# Substitutions in a minibinder against a DUF4294 protein

The target was a DUF4294 domain-containing protein from Bacteroidota.

Target sequence: MKRIIIFTLVSLLSYALLPAQEKVQFTFRSHLNDEEYKKPYDQSMGSSILGTEVARKMYIVRNTFTYVEEPTPTSPTPKTIIRKPRIYNSVKKLVSYYEKMAKKGLMPVEQAAANATLVLDKAYSAFYGNSDNFEQFLKSAKKPEQIEEAFKAVILE

Starting binder, 93 residues: SVKEVEDLLYELDDALLDAIEATDDRDLRYELAEVNERVFDVIFEAMDNEDDEGKVEELYQKYVSLVNEIVEILEKFGQPDLAEEFLKKVLSQ

Here is the predicted structure of the unmutated complex.
């Protein structure tokens, strides 16, 4: 009798303490008006099946998340170093997923381009923010669909 | 199936990122990042061929090769604890 009552009360208390469908959110200051982010498309920025705007933003995001480190005595060739690799790898995987969906006809090219653009915009702004919590959340988002849900939780202000 | 190999590659990518984040050694991070680019190449190949069961063995061999290379790099840099942690994550899948 007492064990049943205690178990029931703990269960009711757990129900009362469950979050009321609150959304997980990560807020970053918008950097979309930065001059580096608005620079016009140049053919050296590459190409994408999703169009030149996606190609342009992919190039800028890559150059934001990476830099070339000077050679060392033990490694005489220049090295490309990735900063915030959890975010950068997630972006690459998700944008490639949208390119694939468009190629296979599983998503309209315009929708895939809009989705990719949104992810790139959020990643660019997140780079300049305190992204520790978002990076930690991305550790549980391994597949493209999970990464997409994680980026939906990002808010630019 | 190719989808199952694709899922193994997603777990490999996650374990590799954990290893990259676990070290401050810039030469090691660079070596692991170079392998990570090849992991992405195989992920995208698997995505392209999800309906082609004739590709399963080829993709699986690429997966195994990448796992072994990452372990070799970690051991070469004197990181046997990271190699053990990496393998635990990969083999638990």
């Amino acid at each position: 009798m007492k064990r049943i009552i205690i178990f029931t009360l703990v269960s009711l208390l757990s129900y009362a303490l469950l979050p009321a469908q609150e959304k997980v959110q990560f807020t970053f200051r918008s950097h979309l008006n930065d001059e580096e982010y608005k620079k016009p498309y140049d053919q050296s920025m590459g190409s994408s099946i999703l169009g030149t705007e996606v190609a342009r933003k992919m190039y800028i995001v890559r150059n934001t998340f990476t830099y070339v480190e000077e050679p060392t005595p033990t490694s005489p060739t220049p090295k490309t170093i990735i900063r915030k690799p959890r975010i950068y790898n997630s972006v690459k995987k998700l944008v490639s997923y949208y390119e694939k969906m468009a190629k296979k006809g599983l998503m309209p090219v315009e929708q895939a381009a809009a989705n990719a653009t949104l992810v790139l915009d959020k990643a660019y702004s997140a780079f300049y923010g305190n992204s520790d919590n978002f990076e930690q959340f991305l550790k549980s988002a391994k597949k493209p669909e999970q990464i997409e849900e994680a980026f939906k939780a990002v808010i630019l202000e | 199936s190719v989808k199952e190999v694709e899922d193994l590659l997603y777990e490999l990518d996650d374990a590799l990122l954990d290893a990259i984040e676990a070290t401050d050694d810039r030469d090691l991070r660079y070596e692991l990042a170079e392998v990570n680019e090849r992991v992405f190449d195989v992920i995208f190949e698997a995505m392209d061929n999800e309906d082609d069961e004739g590709k399963v063995e080829e993709l699986y061999q690429k997966y195994v090769s990448l796992v072994n290379e990452i372990v070799e790099i970690l051991e070469k840099f004197g990181q046997p604890d990271l190699a053990e942690e990496f393998l635990k994550k990969v083999l638990s899948q």

All structures and binding effects here were computed, and none was measured.

## Helix 1 and its neighbours on helix 2

Affinity prediction for D7N+D14E+R26K: a decline from the starting design. On binder helix 1, N7 gave up the aspartate's salt bridge to target K143, while E14 still bridged to target R86 but no longer to K142. On helix 2, K26 kept the bridge to target E69 without arginine's packing. Binder E50 gained a bridge to target K104. The lost charge pairs may have mattered, but no substitution could be blamed individually.

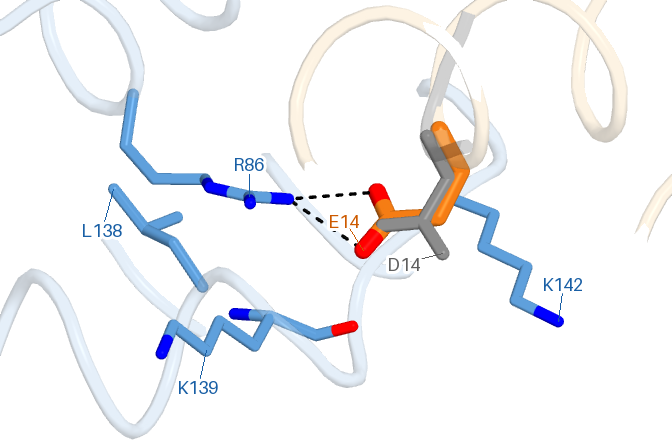
D14E is shown with target R86, L138, K139 and K142, the old side chain in gray, the new in orange and target residues in blue. Only one of the repeated predictions is pictured each time, with dashes for its possible hydrogen bonds; the text follows the consensus of the predictions, so the two can differ.

With E21K in helix 1, the binder was predicted to bind far worse, and no reliable pose emerged. E21 had rested against target R86 and paired with its charge. Although the glutamate also lay near acidic target E135, a lysine facing R86 was probably the greater liability.

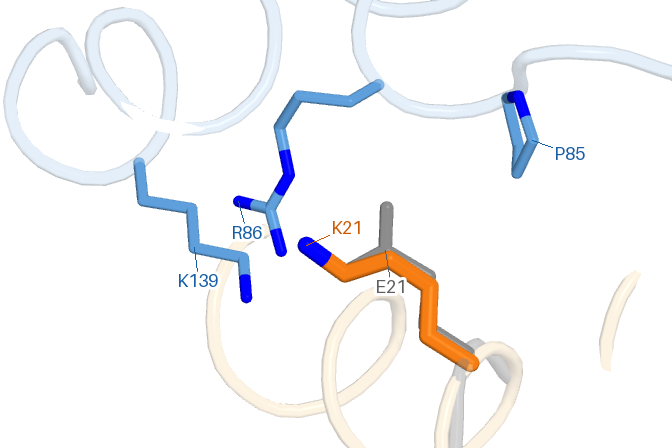
E21K, laid onto the earlier design's pose, is shown with target P85, R86 and K139.

L17Q+R26Y+F44Y shifted predicted binding unfavorably. In helix 1, L17 had packed against target P85, R86 and N89, whereas Q17 reached only N89. In helix 2, Y26 exchanged the bridge to target E69 for packing on I81, and Y44 added a hydrogen bond to target S96 and contact with K100. New salt bridges from binder E21, D48 and E50 did not offset the combined cost.

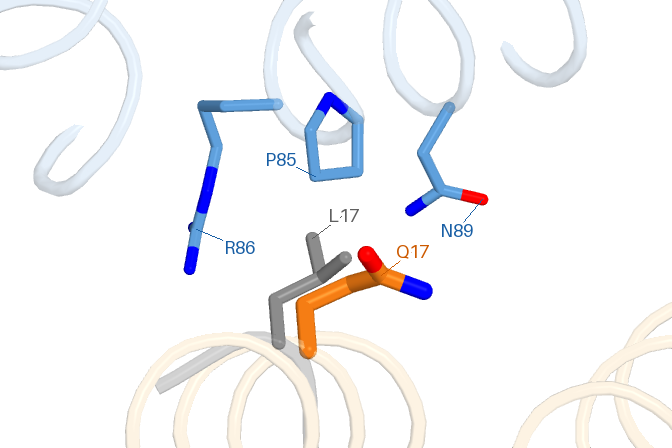
L17Q is shown with target P85, R86 and N89.

Affinity prediction for L17Y: a large decline from the starting design. The variant could not be placed on the target with confidence. The spot against target P85 and R86 seemed suited to a compact hydrophobic side chain, and tyrosine was perhaps too bulky or too polar.

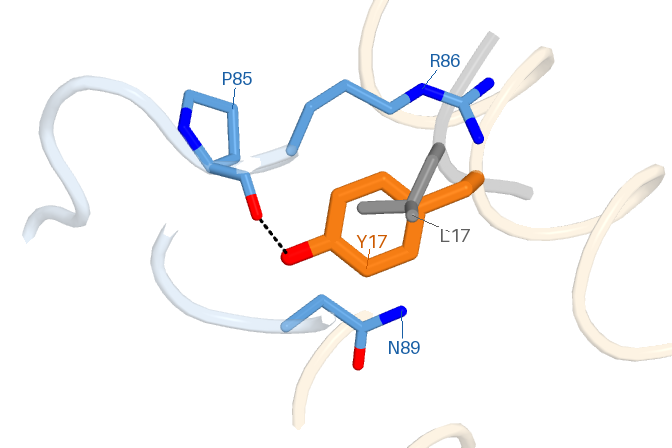
L17Y is shown with target P85, R86 and N89.

With D14R, the binder was expected to bind worse. D14 had bridged from helix 1 to both R86 and K142 of the target. Arginine hydrogen-bonded to the backbone of target K139 and still packed on K142, but it probably paid for losing both bridges and bringing like charges together.

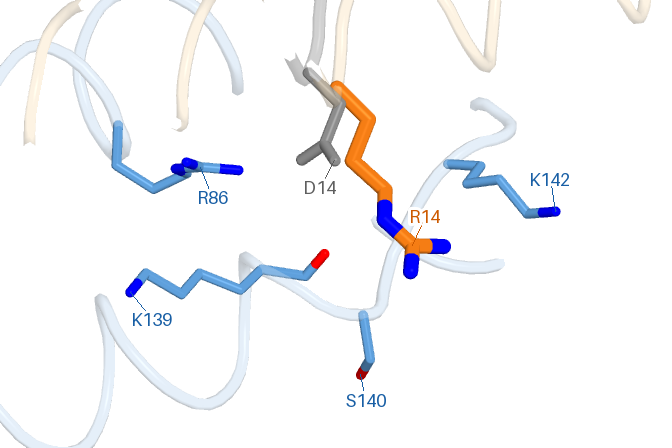
D14R is shown with target R86, K139, S140 and K142.

Y10T, also in helix 1, moved predicted binding sharply in the unfavorable direction. The tyrosine had lain against target K93, K143 and P144, while threonine only grazed K142. Lysine stems and proline offer nonpolar surface, which the short side chain apparently could not cover.

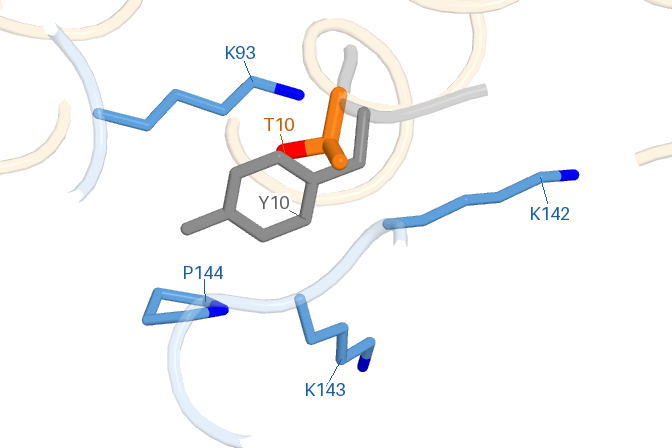
Y10T is shown with target K93, K142, K143 and P144.

## Along helix 2

Affinity prediction for F40M: an improvement over the starting design. Methionine packed on the same target residues as phenylalanine, N89, K92 and K93, but the pose shifted. Binder F44 now reached target K92, M47 reached S96 and E50 bridged to K100. Binder D48 lost its bridge to target K100, M47 its backbone hydrogen bond to K104, and R26 its packing on E69. A flexible hydrophobic side chain may have let the helix settle more comfortably. This variant became the best design so far.

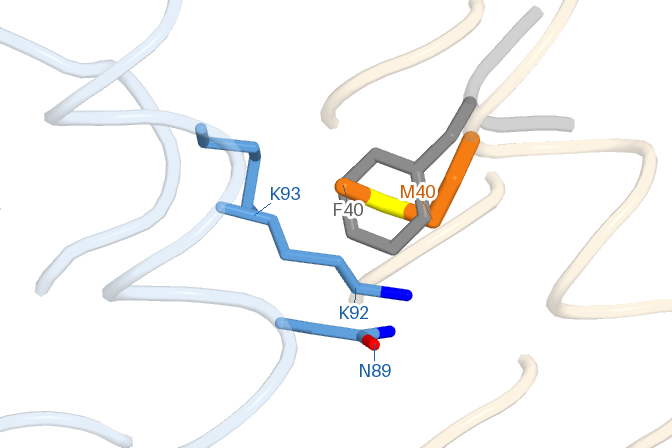
F40M is shown with target N89, K92 and K93.

With R26K added, the binder was predicted to bind better. R26 had formed a salt bridge with target E69, which the lysine scarcely reached, so the contacts did not explain the gain. The substitution was carried forward with F40M.

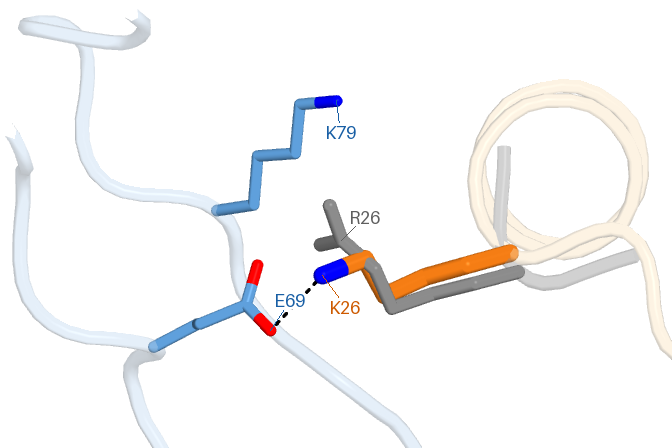
R26K is shown with target E69 and K79.

M47Q, placed in the best design so far, shifted modelled binding unfavorably. Late in helix 2, M47 had packed against target S96, Y97 and K100. Glutamine offered only a hydrogen bond to S96, probably a poor exchange for that nonpolar contact.

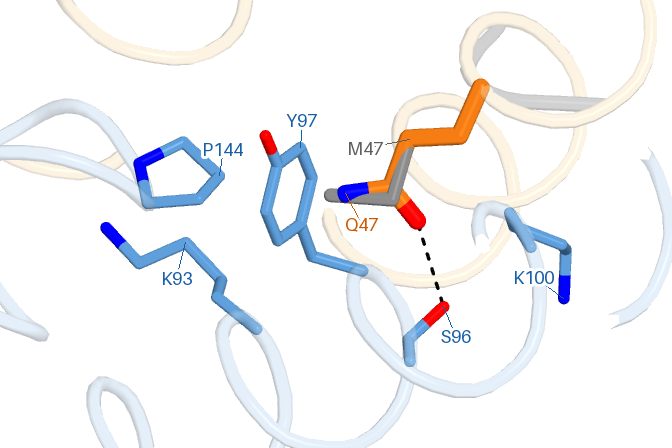
M47Q is shown with target K93, S96, Y97, K100 and P144.

Affinity prediction for K26R+A33L+N36D: an improvement over the best design so far. The restored R26 bridged to target E69 again. Where A33 had just brushed target I82, leucine packed on both I82 and P85, and D36 kept the asparagine's hydrogen bond to target N89. Binder L17 lost contact with N89, and binder E37 lost its bridge to target K92. Fuller hydrophobic packing and added negative charge near a basic surface were plausible contributors, though neither was isolated. All three substitutions were kept, alongside F40M.

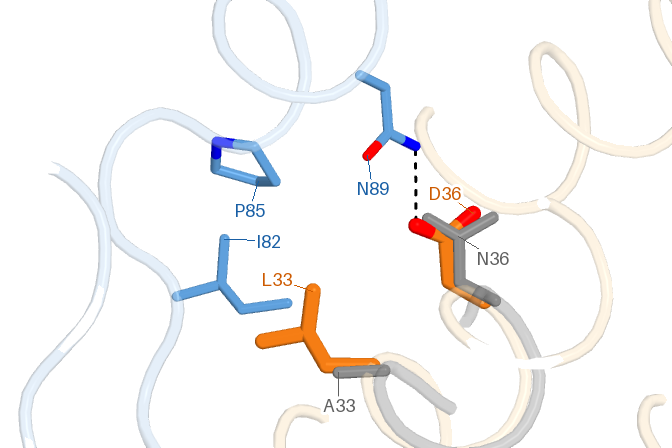
A33L and N36D are shown with target I82, P85 and N89.

With D27G, the binder was expected to bind about the same. Glycine lost the aspartate's salt bridge to target K79 and made no lasting contact, while binder D48 gained a bridge to target K103. The K79 pair was either dispensable or compensated for, and the substitution was not kept.

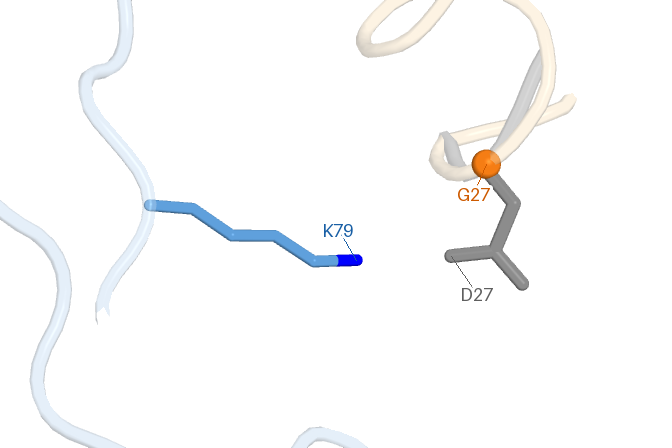
D27G is shown with target K79.

## Helix 1 at target P85, R86 and K142

L17Q on its own, placed in the best design so far, greatly weakened predicted binding. Glutamine packed on target P85 and R86 just as leucine had, although binder E37 lost contact with target I82. The contacts alone hardly accounted for so large a drop. Partly burying a polar amide where leucine had been was a likely cost.

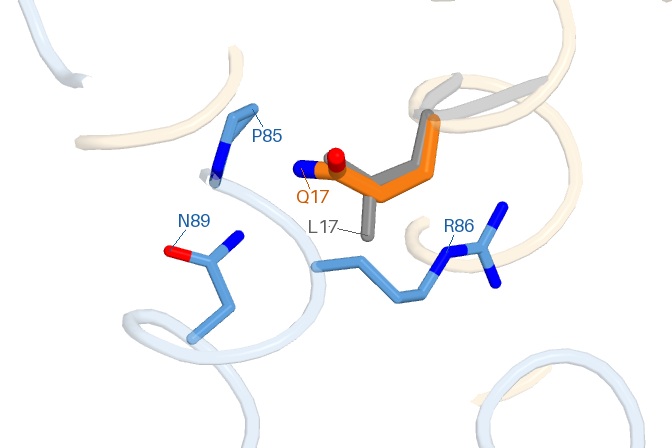
L17Q is shown with target P85, R86 and N89.

Affinity prediction for E11D: essentially no departure from the best design so far. The shorter acid kept the salt bridge to target K142 but lost the packing against it, suggesting that reach mattered little here. E11 was retained.

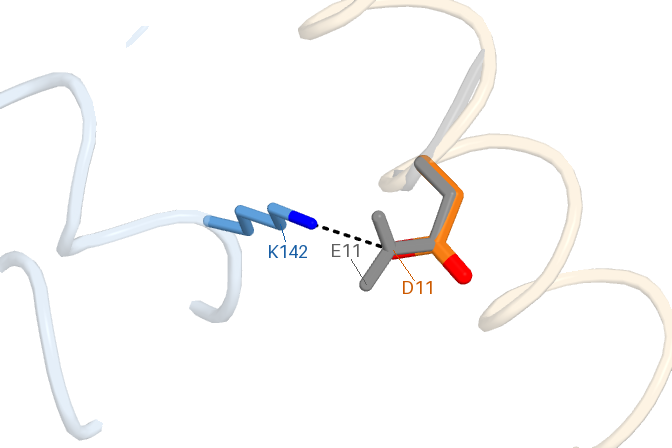
E11D is shown with target K142.

## The loop after helix 2 and the lysine-rich surface

With E50R, the binder was predicted to bind far worse. From the loop, E50 had packed on target K100 and bridged to both K100 and K104. Arginine held no stable contact, presumably because those lysines repelled it. Packing also loosened along helix 2, where binder L33, E37 and F44 each lost a contact.

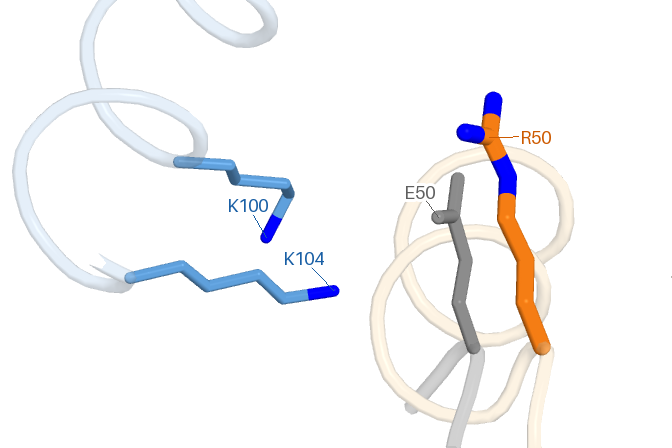
E50R is shown with target K100 and K104.

Y10F+M40Q+M47Q shifted computed binding unfavorably. In helix 1, F10 stayed against target K143 and P144 but lost the tyrosine's contact with K93 and K142. In helix 2, Q40 only skimmed target N89, K92 and K93, and Q47 traded packing on S96 for a backbone hydrogen bond to K104. Binder D51 also lost its bridge to K104. M47Q had been unfavorable alone in an earlier background, but the share of each substitution here remained unknown.

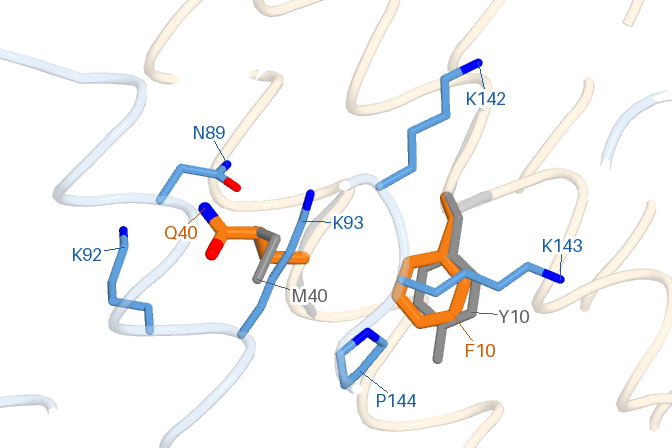
Y10F and M40Q are shown with target N89, K92, K93, K142, K143 and P144, with the old binder laid onto the new pose.

## What the target wants from a binder

The best design overall carried A33L+N36D+F40M. It had a confidently modelled interface and was predicted to bind far better than the start.

Final sequence: SVKEVEDLLYELDDALLDAIEATDDRDLRYELLEVDERVMDVIFEAMDNEDDEGKVEELYQKYVSLVNEIVEILEKFGQPDLAEEFLKKVLSQ

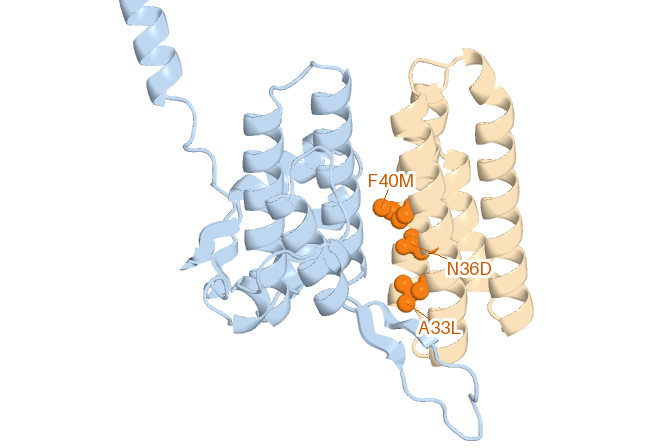
The whole final complex is shown with the target in pale blue, the binder in pale orange and side chains that differ from the start as orange spheres.

The predictions favored acidic binder residues against this largely basic surface: D14 between target R86 and K142, E21 beside R86 and K139, and E50 at K100 and K104. Either acid served at binder position 11, and D27 could be spared. Position 26 showed no consistent need for its bridge to target E69.

They also favored well-fitted packing: a large ring at binder position 10 against target K93, K143 and P144, leucine at 17 on P85 and R86, methionine over phenylalanine at 40 against N89, K92 and K93, and methionine at 47 by S96. Binder L33 on target I82 and P85, and D36 at N89, were supported only as part of a combined change.

The substitutions to avoid, by these predictions, were positive charges at binder positions 14, 21 and 50, a small side chain at 10, tyrosine or glutamine at 17, and glutamine at 47.